An arginine projects from a helix of the target, a DUF6922 domain-containing protein from Mucilaginibacter, offering a positive charge beside a patch of leucine and phenylalanine side chains. A 93-residue minibinder is modelled against this surface.

Target sequence: MDKPILSKQAFWDVDMDSIDYEKNALFVMESVINSGSLEDFRSIKRFYGDKKIAKTIINTKELGPKEVNFCCHVFKLKLQDFIYPIKKHSPALSADYYGA

Starting binder: EEEEEEEDELVELLKAMKKSADKIKDKTAKAIAKNYINKLKEAETEEQLFNAAMDGLGPIQAKADSGDGPTKEELEGIIDNIVKVLNILLEEE

Structure prediction before any mutation:
């Protein structure tokens, strides 16, 4: 059985043994990107591959501006690739970055 | 790029970031950049370095997005080097 090796840090409120890592790939990626360690990031890159992460994470509703910016740089995405609005911040996307 | 020693590459990236930060005239932007570059320099573990790079990427990007042309140019160069640090760390098994 093949699953990513992940720490409880990103999944503190989840039964990790019950996760279907194929069906819940977006949830897993969101959790690691929001709260994961370096090893967690390495683990999801190893398990899913950069291409799958890139095409999956653009469906997120759970990342803020900082996390989206990270994904754009690391997974070579553009802000307009993201399908849903960046979550729960001001009306202007750049304002979510510290009032800049 | 094909350099074998990762620590040598990291040292060169930090030197380049510091050089770019020194060119920034905007006091606030310079202080922000130097703060995050110092956190990168102070990191003693890969996890600390990763966290420092993650922490700096957003604030520096925000400042670059709001900065004048010269300030933006230097901050974007720093961002590029932070991304190189992240990629080095993430590509290690």
């Amino acid at each position: 059985m093949d699953k990513p090796i992940l720490s409880k840090q990103a999944f503190w409120d989840v039964d990790m043994d019950s996760i279907d890592y194929e069906k819940n790939a977006l949830f897993v990626m969101e959790s690691v990107i929001n709260s994961g360690s370096l090893e967690d990031f390495r683990s999801i890159k190893r398990f899913y591959g950069d291409k799958k992460i890139a095409k999956t994470i653009i469906n997120t509703k759970e990342l803020g501006p900082k996390e989206v910016n990270f994904c754009c740089h690391v997974f070579k995405l553009k802000l307009q690739d993201f399908i849903y609005p960046i979550k729960k911040h001001s009306p202007a996307l750049s304002a979510d970055y510290y009032g800049a | 790029e094909e350099e074998e020693e990762e620590e040598d590459e990291l040292v060169e990236l930090l030197k380049a970031m510091k050089k770019s930060a020194d060119k920034i005239k905007d006091k606030t932007a310079k202080a922000i950049a130097k703060n995050y570059i110092n956190k990168l320099k102070e990191a003693e573990t890969e996890e600390q370095l990763f966290n420092a790079a993650m922490d700096g990427l957003g604030p520096i990007q925000a400042k670059a997005d709001s900065g004048d042309g010269p300030t933006k140019e230097e901050l974007e160069g720093i961002i590029d080097n932070i991304v190189k640090v992240l990629n080095i760390l993430l590509e290690e098994e």

That arginine is R42, and the binder's E46 and E92 form salt bridges with it. The binder's third and fourth helices lie across the target's L38, F41, F70, H73 and V74. Every structure and outcome here is computed, and none is measured. Each trial is compared with the working design, the best so far.

## Trial 1: A62I

A62I leaves predicted binding about the same. The alanine in the binder's third helix rests on the target's Y97, while the larger isoleucine meets Y98 instead. One tyrosine contact replaces another, and A62 stays.

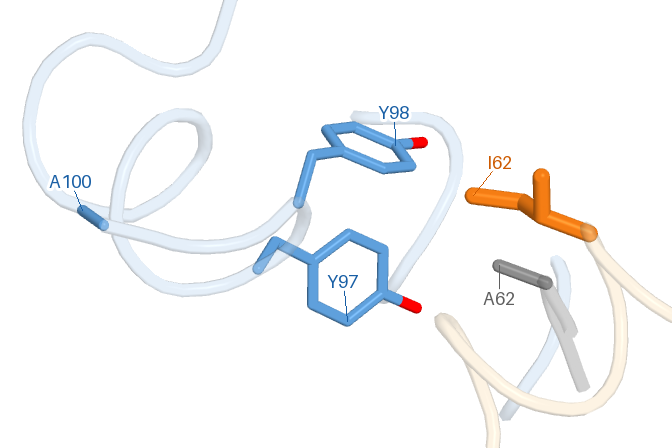
A62I, with the old side chain in gray, the new one in orange and the target's Y97, Y98 and A100 in blue. These views use one predicted model apiece and draw its polar contacts as dashes; a bond that most other predictions lack is treated as absent in the text.

## Trial 2: Q61Y

Q61Y is predicted to impair binding. The glutamine lies against the target's N69 and hydrogen-bonds to H73. Tyrosine keeps N69 and reaches Y98, but the hydrogen bond disappears, the binder shifts and its L57 leaves H73. The ring seems a poor replacement for a slender amide.

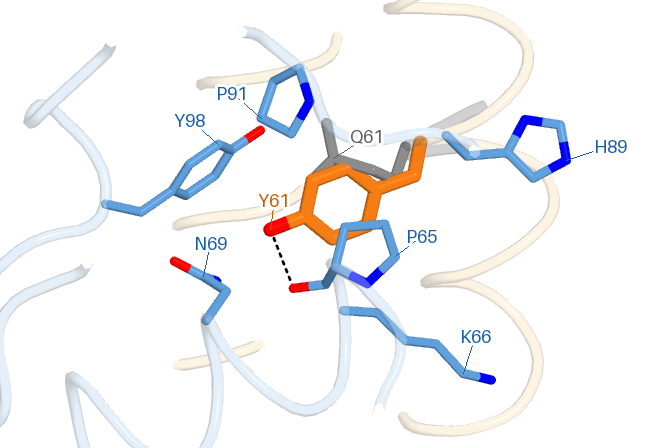
Q61Y near the target's K66, N69 and Y98, with the old binder laid onto the new pose.

## Trial 3: E47Q, E91N, E92A

E47Q, E91N and E92A together rank level with the working design. Q47 preserves the contact with the target's S37 and the hydrogen bond to L38's backbone. N91 trades a salt bridge to K45 for a hydrogen bond, and A92 only grazes R42. These acids appear dispensable as a group, but the substitutions are not adopted.

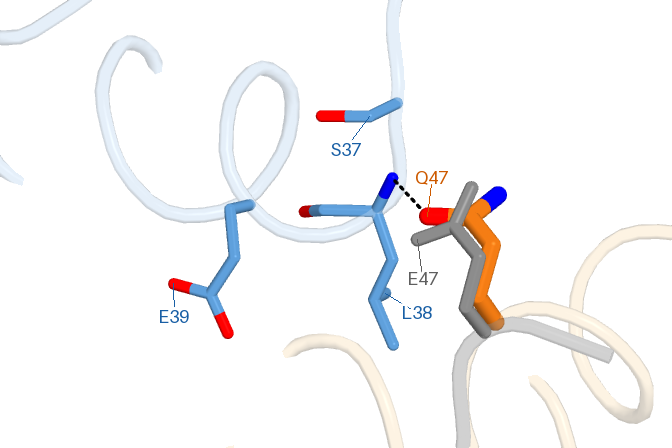
E47Q beside the target's S37, L38 and E39.

## Trial 4: L90Y

L90Y ranks far lower. The leucine in the fourth helix nestles against the target's F41, K45 and V74. Tyrosine retains these, adds F75 and hydrogen-bonds to D50, while the binder's E92 loses its salt bridge to R42. Despite the extra contacts, the ring may be too large to sit comfortably.

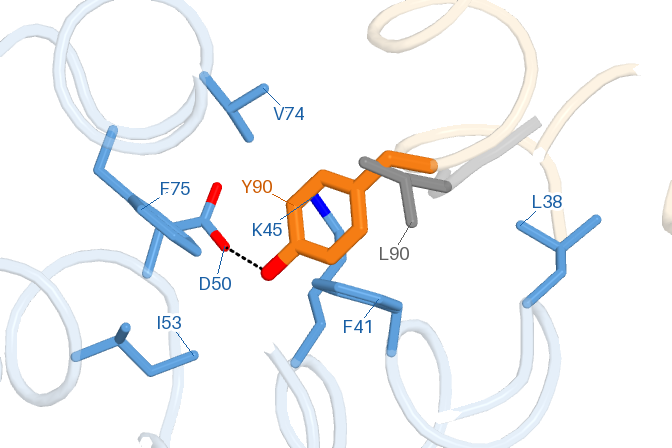
L90Y among the target's F41, K45, D50, V74 and F75.

## Trial 5: E92D

E92D is predicted to be harmless. The shorter acid, in the binder's tail, keeps both the salt bridge and the backbone hydrogen bond to the target's R42. With nothing gained, E92 remains.

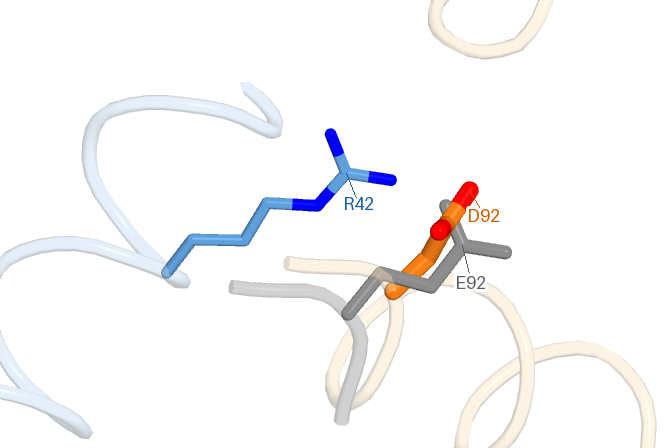
E92D next to the target's R42.

## Trial 6: L89Y

With L89Y, the design ranks lower. Like leucine, tyrosine touches the target's L38 and hydrogen-bonds through its backbone to R42, and the binder's E47 even gains contact with L38. The contacts do not explain the drop.

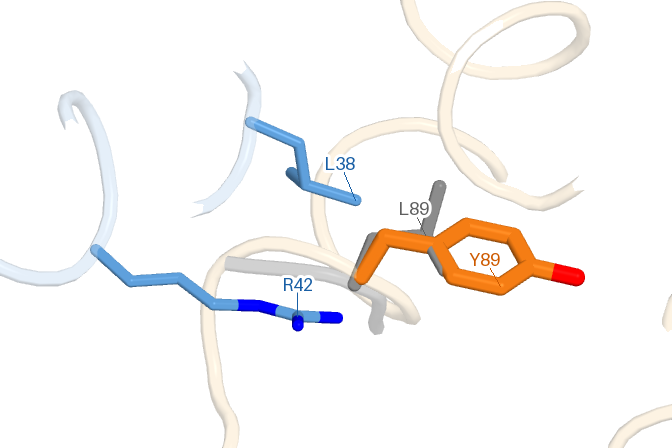
L89Y with the target's L38 and R42.

## Trial 7: G58A, D68Q, E93N

G58A, D68Q and E93N are predicted to improve binding, and all enter the working design. Glycine only brushes the target's N69 and Y97, whereas alanine, which also suits a helix better, rests on K66. N93 turns a glancing contact into a hydrogen bond with R46, and the binder's F50 gains the target's F70. Loop position 68 has no lasting contact either way. No single substitution can claim the credit.

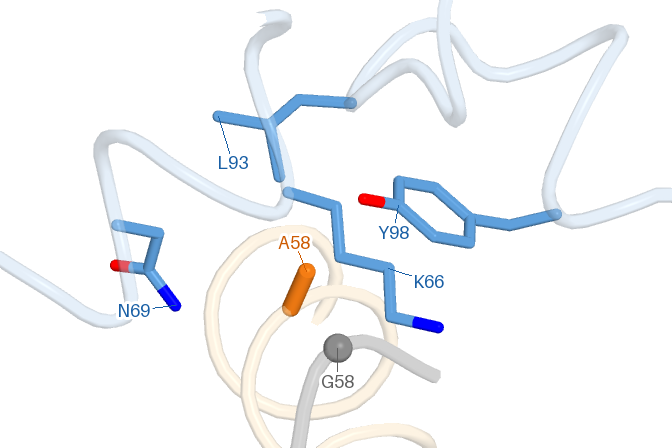
G58A near the target's K66, N69 and Y98.

## Trial 8: E46D, L57F

The pair E46D and L57F is predicted to be very harmful. D46 loses the salt bridge to the target's R42. The leucine at 57 spans F70 and H73, but phenylalanine keeps only H73, and the binder's Q61 comes off N69. Either substitution could be responsible.

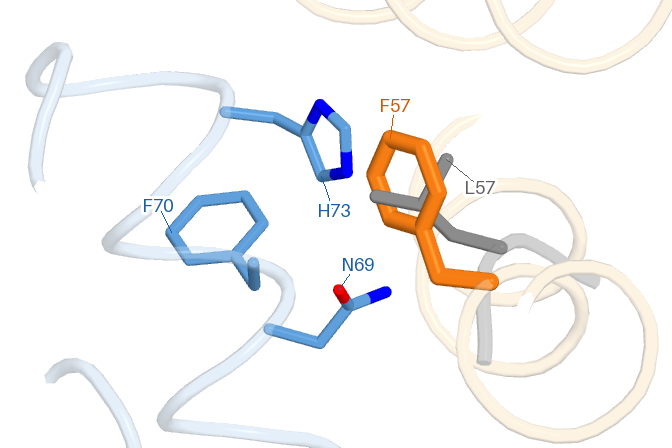
L57F facing the target's N69, F70 and H73.

## Trial 9: L57S

On its own, L57S ranks far lower. Serine hydrogen-bonds to the target's N69 but gives up leucine's packing against F70 and H73. In this setting, the polar contact apparently cannot repay that loss.

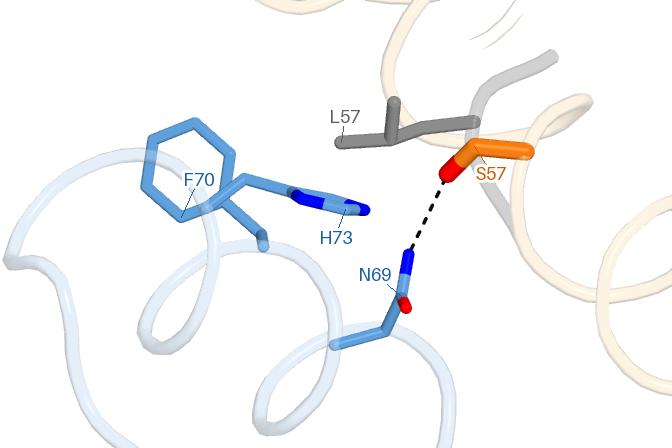
L57S with the target's N69, F70 and H73.

## Trial 10: P59A

P59A ranks higher and joins the working design. The proline has no stable target contact, and alanine just skims Y98. Elsewhere, the binder's E91 regains its salt bridge to K45, close to the like-charged D50, while F50 leaves the target's F70 and M54 leaves F41. Proline lacks the backbone NH that helical hydrogen bonds need, so the benefit may come from a more regular third helix.

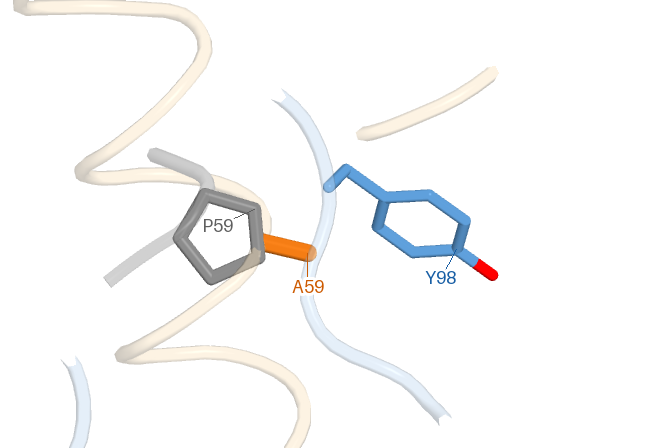
P59A near the target's Y98.

## Trial 11: N35K, K63M, S66K

N35K, K63M and S66K make no real difference to predicted binding. These positions, in the binder's second and third helices, have no steady hold on the target before or after. E91 parts from the target's K45 at no apparent cost, and the working design stands.

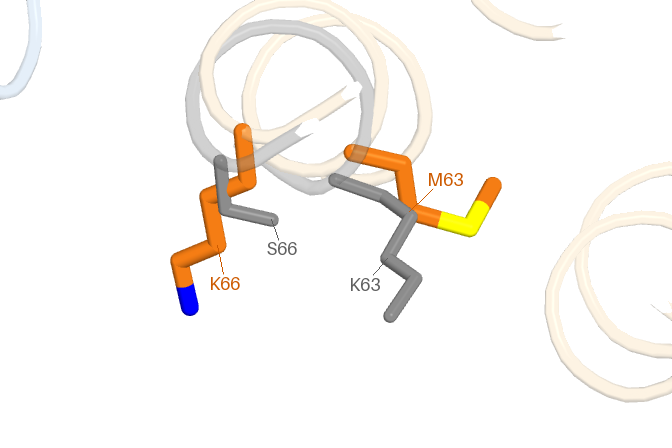
The binder's K63M and S66K, with no target residue close enough to draw.

## Trial 12: E46D

Tried alone, E46D ranks about the same and is not kept. This time the aspartate holds the salt bridge to the target's R42. That casts suspicion on L57F in trial 8, although the working design has since changed.

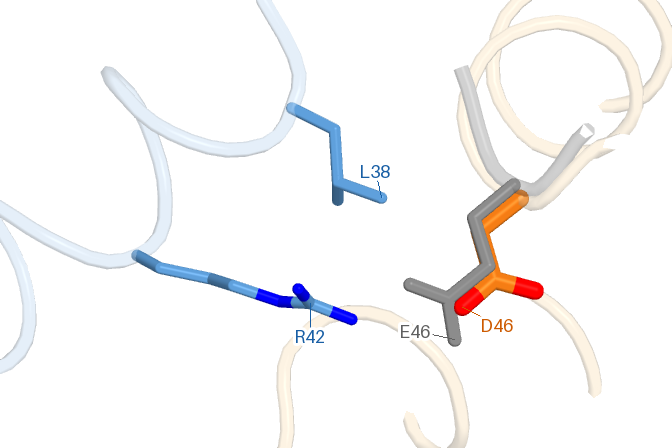
E46D beside the target's L38 and R42.

## Trial 13: F50I, L89F

F50I with L89F is predicted to impair binding severely. The binder's F50 covers the target's L38 and F41, but isoleucine reaches only L38. F89 keeps the backbone hydrogen bond to R42 and loses L38, and the binder's L57 slips off F70. Thinner hydrophobic packing is a plausible cause, though the substitutions cannot be separated.

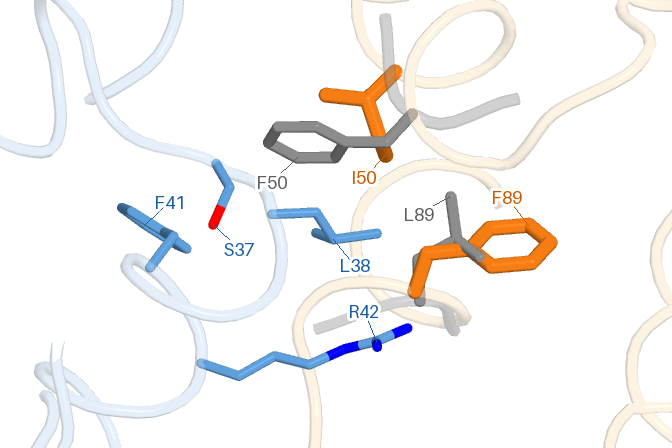
L89F and F50I around the target's S37, L38, F41 and R42.

## Trial 14: E91N

E91N leaves the ranking essentially unchanged and is set aside. Glutamate pairs with the target's K45 but also sits near the negative D50, while asparagine hardly reaches K45. Losing an attraction and a repulsion together may roughly cancel.

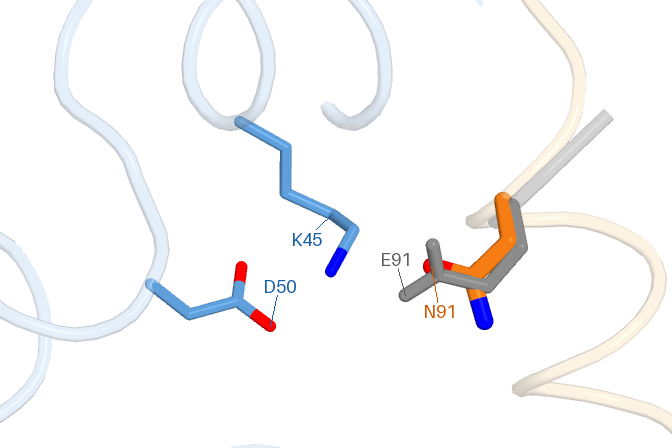
E91N near the target's K45 and D50.

## Trial 15: E46V, A58N, A59L

The combination of E46V, A58N and A59L ranks lower. V46 exchanges the salt bridge to the target's R42 for contact with L38. N58 keeps K66 but drops alanine's contact with Y97, and L59 finds no consistent partner. The binder's E91 also leaves K45. The lost charge pairing may matter, as may asparagine's weak preference for helices.

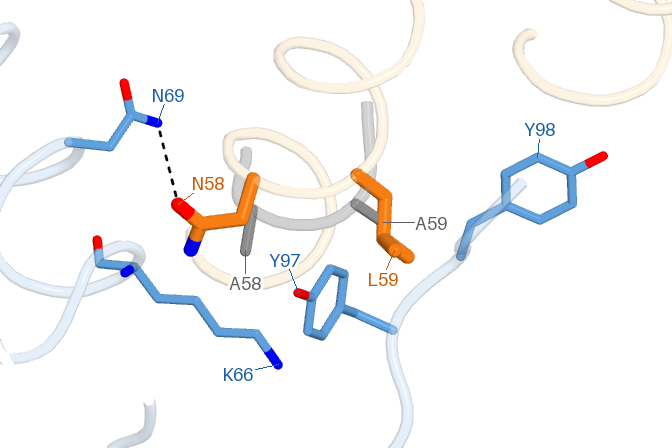
A58N and A59L near the target's K66, N69, Y97 and Y98.

## Trial 16: L57I, V83I

Together, L57I and V83I rank far lower. I83 meets the target's H73 as valine does, but I57 only grazes N69, F70 and H73. Isoleucine branches closer to the backbone than leucine, so it may lose the packing without offering a polar bond in return.

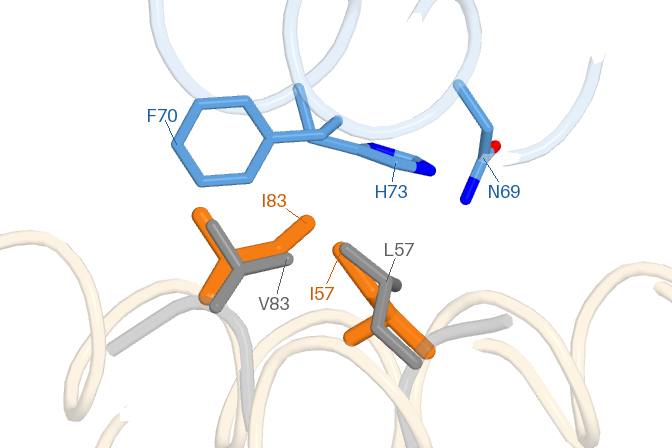
L57I and V83I facing the target's N69, F70 and H73.

## Trial 17: L57S, V83T

L57S paired with V83T is predicted to be helpful, and both are carried forward. Serine again trades the target's F70 and H73 for a hydrogen bond to N69, and threonine keeps valine's contact with H73. This time the binder's F50 gains F70, I79 gains H73 and E47 gains L38.

Neighbors thus seem to cover the surface that leucine vacates. The contrast with trial 9 could reflect V83T, the intervening P59A or both, since V83T is never tried alone.

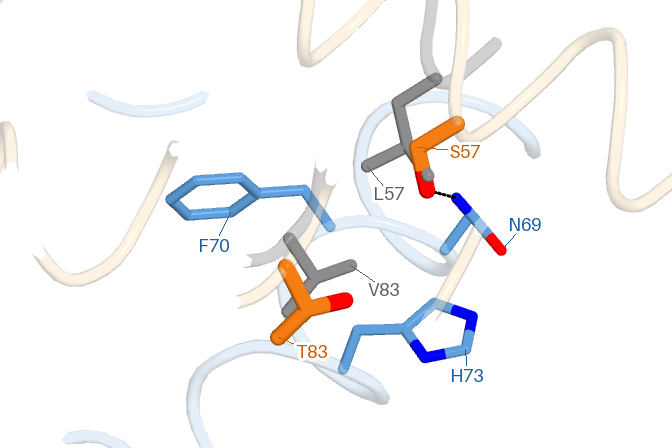
L57S and V83T with the target's N69, F70 and H73.

## Trial 18: L89E

L89E is predicted to be strongly harmful. An acid might seem a natural partner for the target's R42, but glutamate scarcely touches it and loses both the backbone hydrogen bond and the packing on L38. The binder shifts, breaking its hydrogen bonds from E47 to L38 and from S57 to N69. This position appears to need a nonpolar side chain.

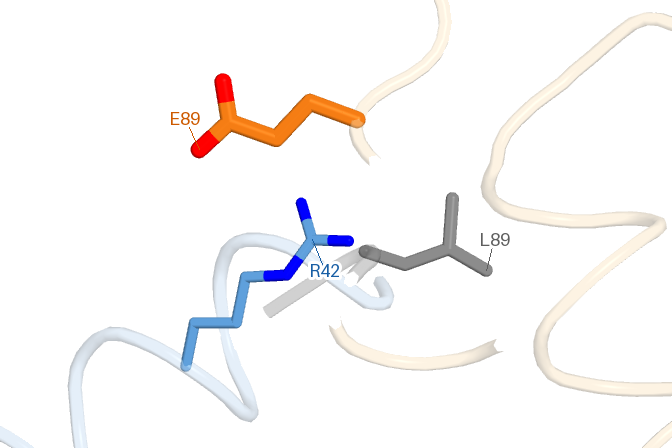
L89E near the target's R42, with the old binder laid onto the new pose.

## What the target wants

The best design comes from trial 17 and carries L57S, G58A, P59A, D68Q, V83T and E93N. It ranks far higher than the start, and its interface is predicted with confidence.

Final binder: EEEEEEEDELVELLKAMKKSADKIKDKTAKAIAKNYINKLKEAETEEQLFNAAMDGSAAIQAKADSGQGPTKEELEGIIDNITKVLNILLEEN

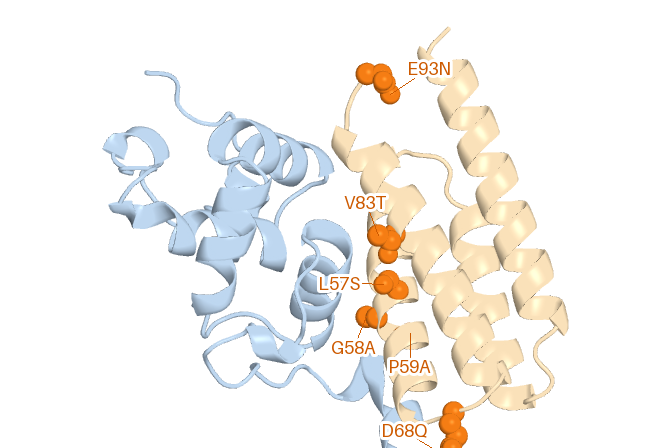
The final complex, with the target in pale blue, the binder in pale orange and side chains that differ from the start as orange spheres.

The predictions favor a hydrophobic core in which the binder's F50, M54, L86, L89 and L90 cover the target's L38, F41, F70 and V74. Leucine is the preferred fit at 89 and 90, where tyrosine ranks lower despite adding contacts.

At the polar edge, they favor the binder's Q61 bonding to the target's H73, and small helix-friendly residues at 58 and 59, near K66 and Y97. Position 57 takes leucine, or serine bonding to N69 when the binder also has T83 and A59. An acid of either length at 46 suits the target's R42, while the binder's charges at 47, 91 and 92 look more negotiable.

The models argue against proline at 59, tyrosine at 61 and an acid at 89. Phenylalanine or isoleucine at 57 and isoleucine at 50 also warrant caution, though each appears only alongside another substitution.